The target is a DUF721 domain-containing protein from Comamonadaceae.

Target sequence: MTRRQPSVTLLQASQNNVSLAKLMALNRASKARLDAIFPLIPDMLRPNVIAGPLDDGVWCLLLSNTTTAAKLRQLVPAFEAHLRVKGLDVRSIRLKISGSSRPGR

Starting binder: SEEELEELEEEIEELLREVREKERKLRRRGYAEEFNELFGEFYERFKRFYSDGDEDEDEDDEEWERKYYKFNAKALKAIIEVMEEVLSAQ

Computed backbone of the complex, before any changes:
């Protein structure tokens, strides 16, 4: 008659898995950086930007289209400076187009 | 190479099928909300992986794309490990 037992939750199992815990931490770090620069991104472009991989200080932003990439490229120095002030330094920011908006996909 | 990317894509598809199968089992055991909270963002990124089929837009970044695919596969395998651990712990 064990109604409640000390069972493993997904969170506990995730935190105990070294590989997944590291990936989740990197994902949180990437999202924190996007949150920090979000006010610097023009409102019209924000839906087109998703936090991507953060690896060895290289932070990737995933962008929906080339127009967003062209406009954000001009802002990258400001993003880097802002992140540095916030203590969220990155070595570089890469802008990659990932996820086409093409119909029927 | 292009052939390597195709192999990675096939691996990702297999891993996603496995995740969906184990997710169904977890849902029957009451983990649906916890799964979504923890892994929903990873799953959304994996789904976008398949919606981006334009072969000409990222041609110059094949090395980066290969690295990204490998990162996704590693993430999916780690998620599967955790799901198996929870399922076997009952």
């Amino acid at each position: 008659m064990t109604r409640r037992q000390p069972s493993v939750t997904l969170l506990q199992a995730s935190q105990n898995n070294v590989s997944l815990a590291k990936l989740m931490a990197l994902n949180r770090a990437s999202k924190a950086r996007l949150d920090a620069i979000f006010p610097l991104i023009p409102d019209m472009l924000r839906p087109n930007v998703i936090a991507g991989p953060l690896d060895d200080g290289v932070w990737c932003l995933l962008l929906s289209n080339t127009t967003t990439a062209a406009k954000l490229r001009q802002l990258v120095p400001a993003f880097e400076a802002h992140l540095r002030v916030k203590g969220l330094d990155v070595r570089s920011i890469r802008l990659k187009i990932s996820g086409s908006s093409r119909p029927g996909r | 190479s292009e052939e390597e990317l195709e192999e990675l894509e096939e691996e990702i598809e297999e891993l996603l099928r496995e995740v969906r199968e184990k997710e169904r089992k977890l849902r029957r055991r009451g983990y649906a909300e916890e799964f979504n909270e923890l892994f929903g963002e990873f799953y959304e990124r994996f789904k976008r992986f398949y919606s981006d089929g334009d072969e000409d837009e990222d041609e110059d970044d094949e090395e980066w794309e290969r690295k990204y695919y490998k990162f996704n596969a590693k993430a999916l395998k780690a998620i599967i490990e955790v799901m198996e651990e929870v399922l076997s712990a009952q």

All structures and changes in binding described here come from computation, not measurement.

## Round 1

Problem: In the binder's second helix, E41 forms a salt bridge with target K31. In its third, V82 nestles against target A13, S14, N17 and L20. What do E41→Q and V82→Y do?

Solution: The variant is a far poorer predicted binder, with no reliable placement on the target. Glutamine gives up the charge pairing, and tyrosine may be too bulky for valine's niche.

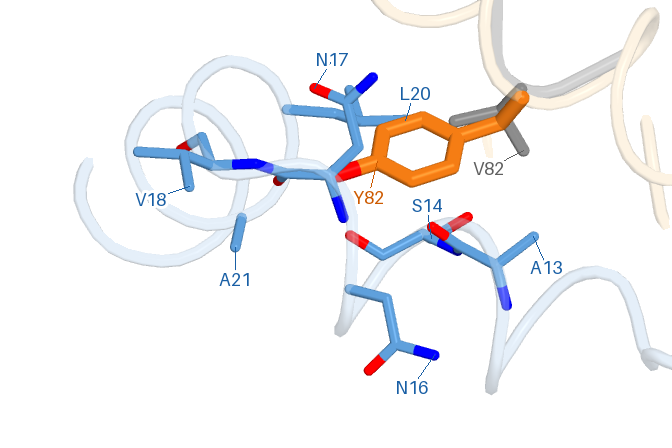
V82→Y near target A13, S14, N17 and L20, with the old side chain gray, the new one orange and the target blue. Only one of the repeated predictions is pictured each time, with dashes for its possible hydrogen bonds; the text counts only contacts that most of the models share.

## Round 2

Problem: Binder L38, in the second helix, rests on target L10 and L11, while loop residue S51 grazes target S100. How do L38→K and S51→T fare?

Solution: They give a far poorer predicted binder whose position is uncertain. A charge pressed against leucines is the likelier cause.

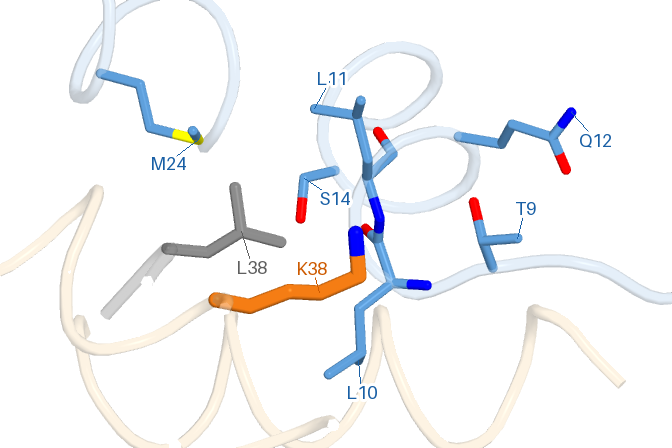
L38→K beside target L10 and L11.

## Round 3

Problem: Binder loop residues D54 and D58 make no lasting target contact. Do D54→V and D58→E matter?

Solution: Predicted binding is about the same, and neither swap is kept. V54 lies against target I97, S98 and G99, and E58 brushes target R94, so added contact need not help.

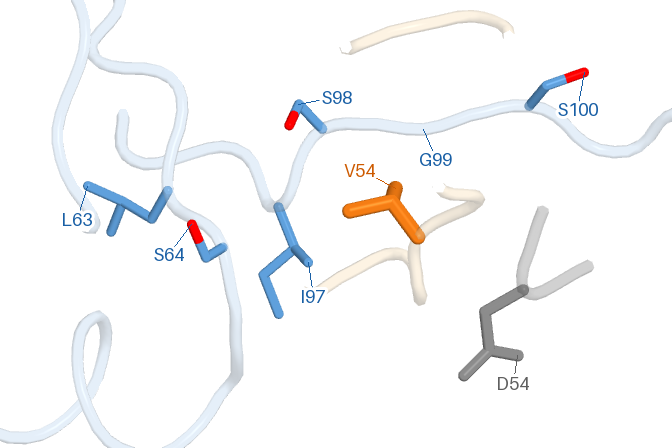
D54→V by target I97, S98 and G99.

## Round 4

Problem: In the binder's second helix, E41 pairs with target K31, and R45 hydrogen-bonds to target N27 and the A51 backbone. Terminal Q90 has no steady partner. What follows from E41→D, R45→M and Q90→N?

Solution: This is a better predicted binder and becomes the best design so far. D41 keeps the salt bridge, M45 packs against target G52 and L62, and N90 hydrogen-bonds to the target's V8 backbone. Methionine plausibly suits that nonpolar patch, though any of the swaps could contribute.

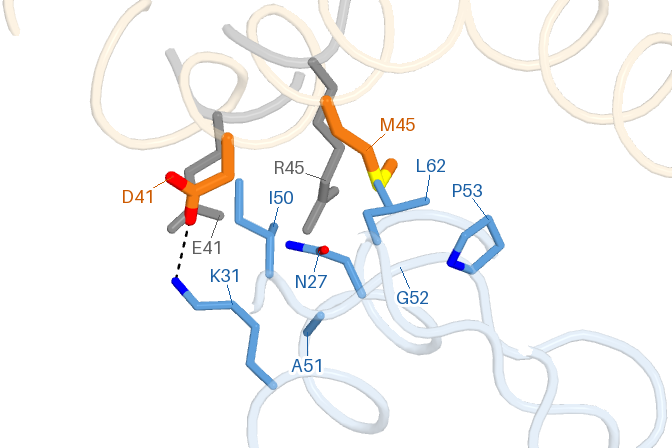
R45→M and E41→D among target N27, K31, G52 and L62.

## Round 5

Problem: Binder R20, in the first helix, has no steady contact. Loop residue F49 leans on target K96, and third-helix A75 on target L23. What about R20→E, F49→M and A75→N?

Solution: The result is a poorer predicted binder. M49 adds contact with target P53 and L62, and N75 still meets L23, but binder F71 loses that leucine. A polar amide may suit this greasy spot badly.

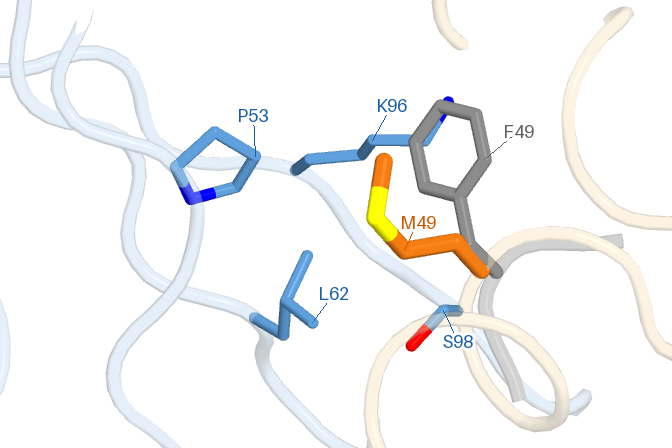
F49→M near target P53, L62 and K96.

## Round 6

Problem: In the binder's third helix, W64 covers target C60 and R94, and F71 touches target L23. First-helix E6 has no steady partner. How do E6→R, W64→Y and F71→K compare?

Solution: Together they make a poorer predicted binder. K71 gains a salt bridge to target D55, but Y64 retains only R94, and binder F42 loses target M24. Lost packing may outweigh the new charge pair in this setting.

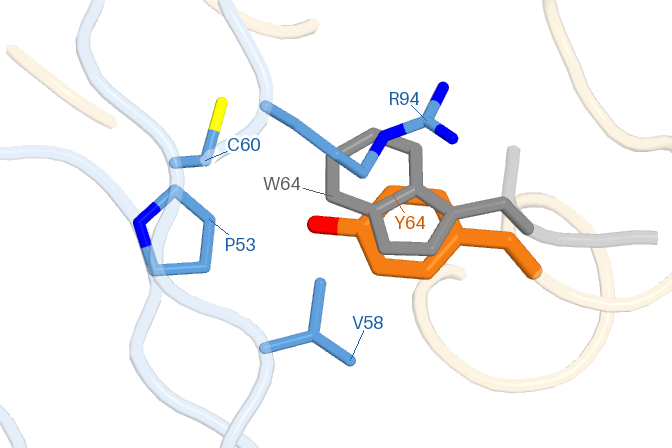
W64→Y beside target C60 and R94.

## Round 7

Problem: Binder F39, in the second helix, contacts target L20. Loop residue R48 touches target I50 and S98 and hydrogen-bonds to target S64 and the L63 backbone. What do F39→M and R48→F bring?

Solution: A better predicted binder emerges, and both swaps carry forward. The binder shifts, and M39 only skims the target. F48 lies along target S100, S101 and R102, its backbone bonded to that of G99, while binder E13 pairs with R102. Engaging the target's tail probably explains the gain.

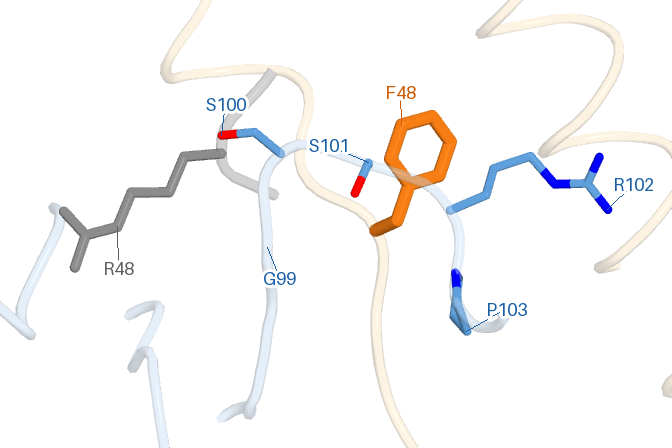
R48→F along target G99 to P103.

## Round 8

Problem: Binder E34, in the second helix, hydrogen-bonds to the backbone of target L10 and L11. A75 touches target L23, and E6 has no steady contact. What happens with E6→R, E34→D and A75→N?

Solution: The design is a far poorer predicted binder. N75 gains a hydrogen bond to target S19, but D34 loses the backbone bonds, probably because aspartate is too short. Binder E13 also parts from target R102.

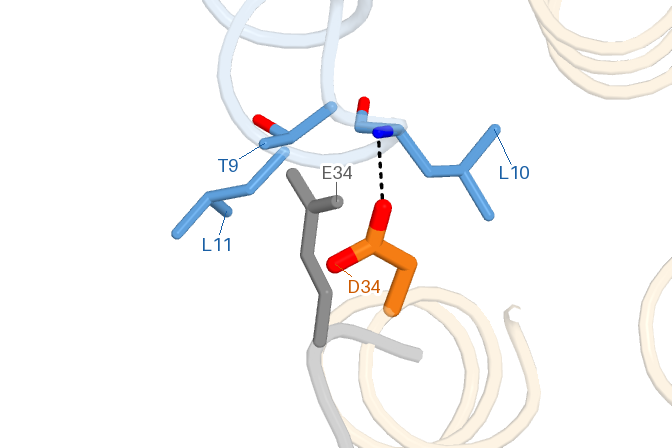
E34→D by target T9, L10 and L11.

## Round 9

Problem: In the binder's third helix, V82 sits among target A13, S14, N17 and L20, and E85 touches target V8. What is the effect of V82→A and E85→I?

Solution: This pair yields a far poorer predicted binder. The pose moves, and both new residues reach only target A13. Alanine likely underfills the space valine occupied.

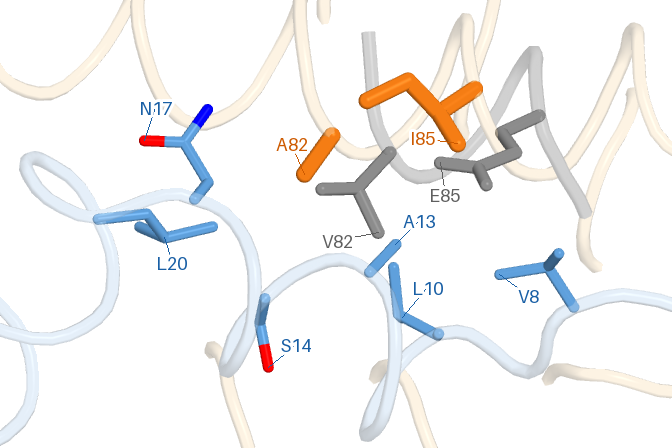
V82→A and E85→I near target V8, A13 and L20.

## Round 10

Problem: Binder F48 lines the target's G99 to R102 stretch, W64 touches target P53, C60, R94 and K96, and R20 has no steady partner. How do R20→E, F48→R and W64→Y fare?

Solution: The variant is a far poorer predicted binder and finds no dependable pose. Removing the ring that lay along the target's tail is one plausible cause.

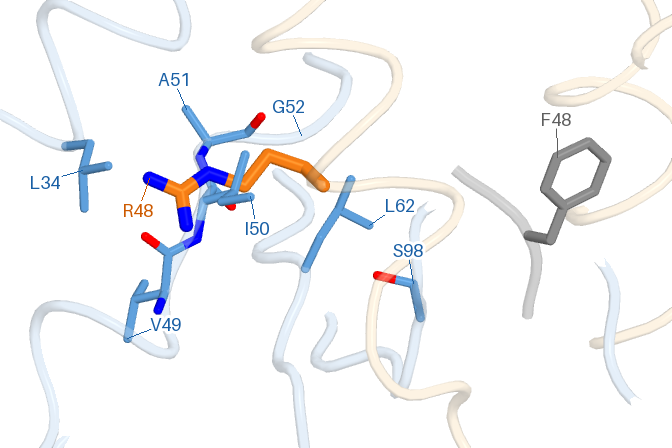
F48→R with target I50, L62 and S98.

## Round 11

Problem: In the binder's loop, F49 rests on target K96 and S98, while D56 makes no lasting contact. What do F49→M and D56→E change?

Solution: They produce a far poorer predicted binder. The binder shifts, neither new residue holds the target, and binder E9 and E13 lose target R102. The F49 ring may help position the loop.

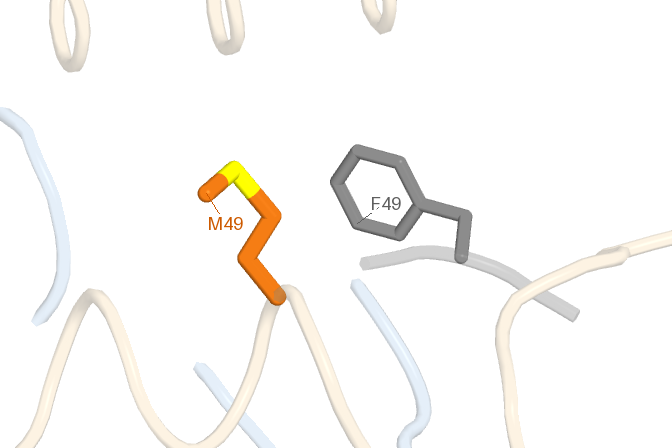
F49→M, with no target residue near enough to draw.

## Round 12

Problem: Binder F48 lies on the target's tail, W64 on the patch around target C60, and A75 on target L23. What comes of F48→R, W64→Y and A75→N?

Solution: A far poorer predicted binder results, without a trustworthy placement. Losing F48 is a suspect, but the swaps cannot be separated.

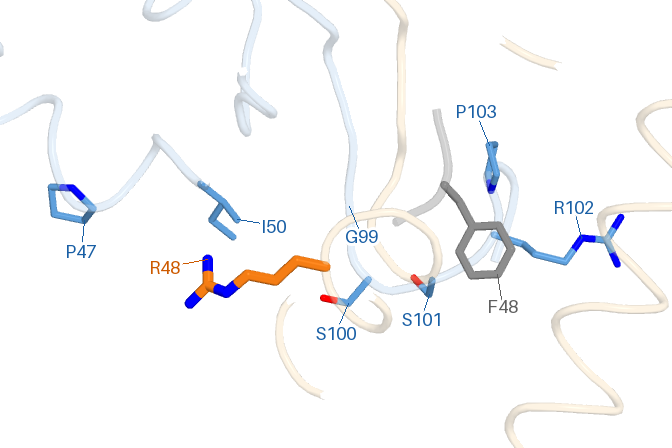
F48→R near target G99 to P103.

## Round 13

Problem: In the binder's third helix, K74 grazes target S19 and A89 touches target V8. E6 has no steady contact. How about E6→I, K74→F and A89→R?

Solution: This is a far poorer predicted binder. Yet F74 packs against target S19 and L23, and R89 reaches target Q5 and bonds to the P6 backbone. Those contacts do not explain the drop, though losing the salt bridge between binder E13 and target R102 might.

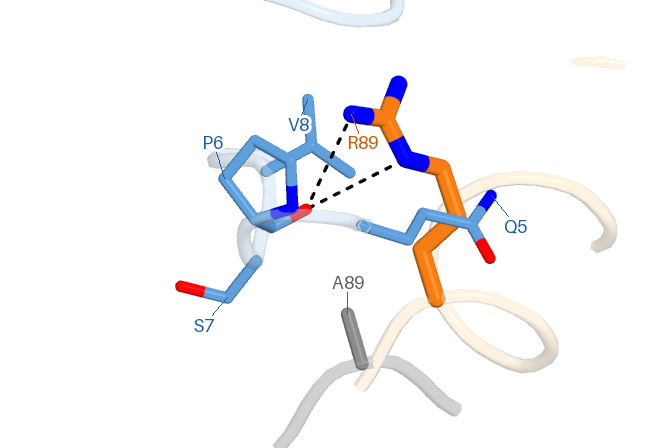
A89→R beside target Q5 to V8.

## Round 14

Problem: Binder M39 skims target L10, S14 and L20. W64 touches target P53, C60, R94 and K96, and F71 meets target L23. What do M39→F, W64→Y and F71→K do?

Solution: The variant is a better predicted binder and is now the best design so far. F39 settles on target L20, Y64 on R94, and K71 pairs with D55. Binder L26 and Y31 regain target L10. The swaps at 64 and 71 also appeared in round 6, so their value may depend on context, such as having F48 or keeping E6.

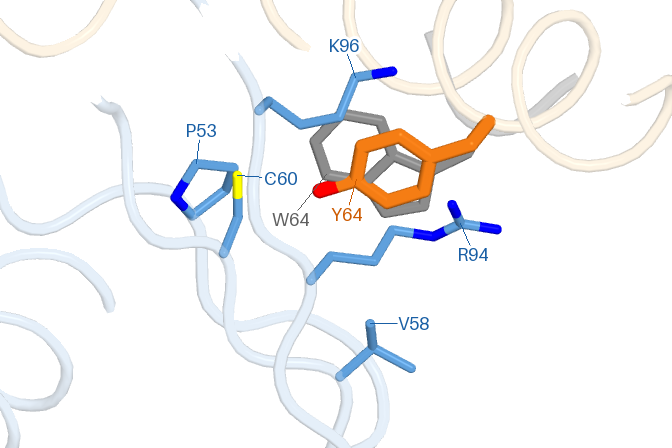
W64→Y near target P53, C60, R94 and K96.

## Round 15

Problem: Binder E34 bonds to the backbone of target L10 and L11, F48 runs along target G99 to P103, and second-helix A32 has no steady partner. What follows from A32→E, E34→D and F48→R?

Solution: These swaps give a far poorer predicted binder. The pose shifts, D34 loses its backbone bonds, and R48 turns to target I50, S64 and S98. Binder E9 and E13 leave target R102, so anchors at both ends of the target appear to loosen.

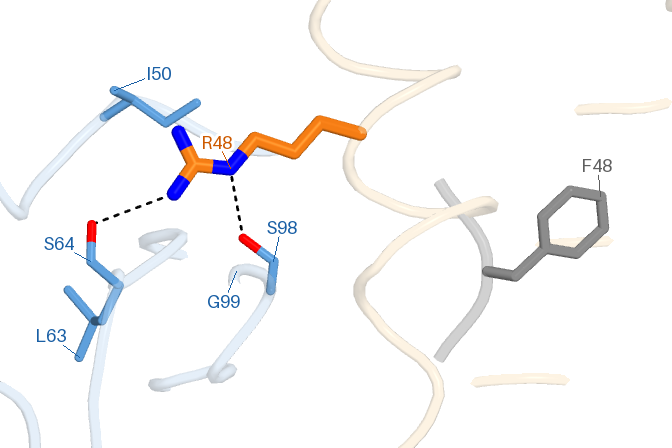
F48→R by target I50, S64 and S98.

## Round 16

Problem: In the binder's third helix, E65 forms a salt bridge with target K96, and V82 fills its niche by target L20. Second-helix Y43 has no lasting contact. How do Y43→S, E65→L and V82→A fare?

Solution: The design is a far poorer predicted binder, and its placement is unclear. Leucine cannot pair with lysine, and alanine offers less packing; either could contribute.

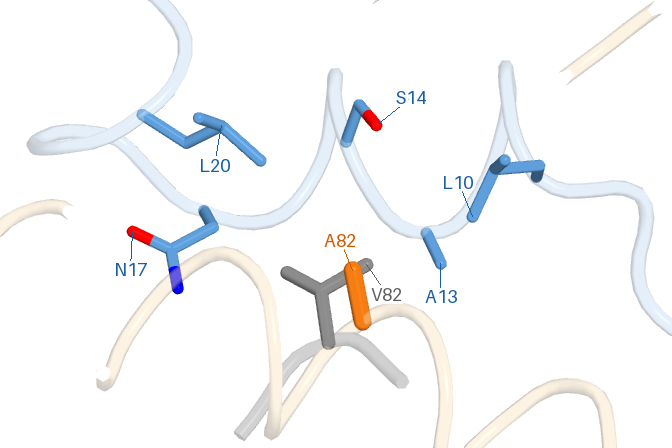
V82→A among target A13, S14, N17 and L20.

## Round 17

Problem: Binder F48 follows target G99 to P103, and F49 leans on target K96. What happens with F48→R and F49→M?

Solution: The outcome is a far poorer predicted binder. In a shifted pose, R48 touches target I50, M49 touches P53 and L62, and binder E9 and E13 lose target R102. The rings seem to help keep the tail engaged.

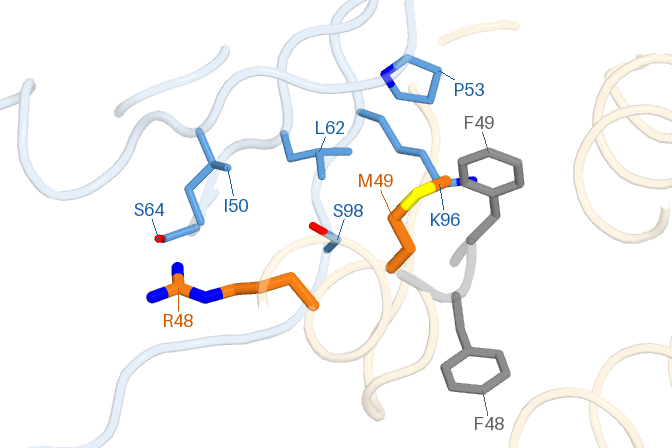
F48→R and F49→M near target I50, P53, L62 and K96.

## What this target wants

The best design overall comes from round 14. It is a far better predicted binder than the start and carries E41→D, R45→M, R48→F, W64→Y, F71→K and Q90→N.

Final binder: SEEELEELEEEIEELLREVREKERKLRRRGYAEEFNELFGDFYEMFKFFYSDGDEDEDEDDEEYERKYYKKNAKALKAIIEVMEEVLSAN

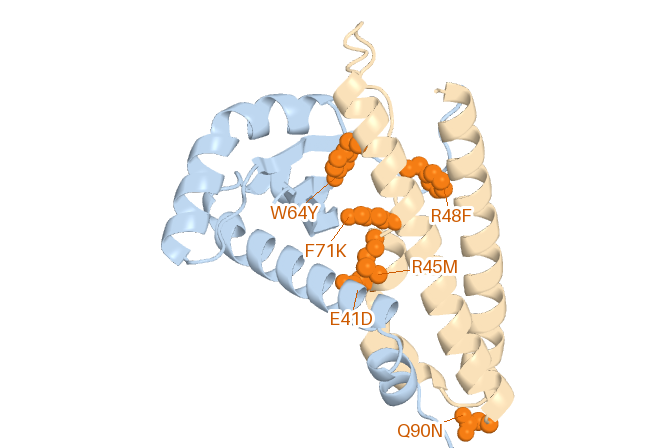
The final complex, with the target pale blue, the binder pale orange and side chains changed from the start as orange spheres.

The predictions favor nonpolar cover for target L10, L11, L20 and L23, supplied by binder L38, F39, M45, A75 and a medium-sized V82. They favor glutamate at binder 34, long enough to reach the target's L10 and L11 backbone, and phenylalanines at 48 and 49 against the target's tail and K96.

Around these, the favored design matches charges: binder E6, E9 and E13 face target R102 and R105, D41 meets K31, D61 and E65 face R94 and K96, and K67 and K71 meet D55.

Swaps were always tested in groups, so individual blame is tentative. Still, the predictions argue against lysine at binder 38, aspartate at 34, asparagine at 75, alanine or tyrosine at 82, giving up the rings at 48 or 49, and gaining contacts elsewhere at the cost of target R102.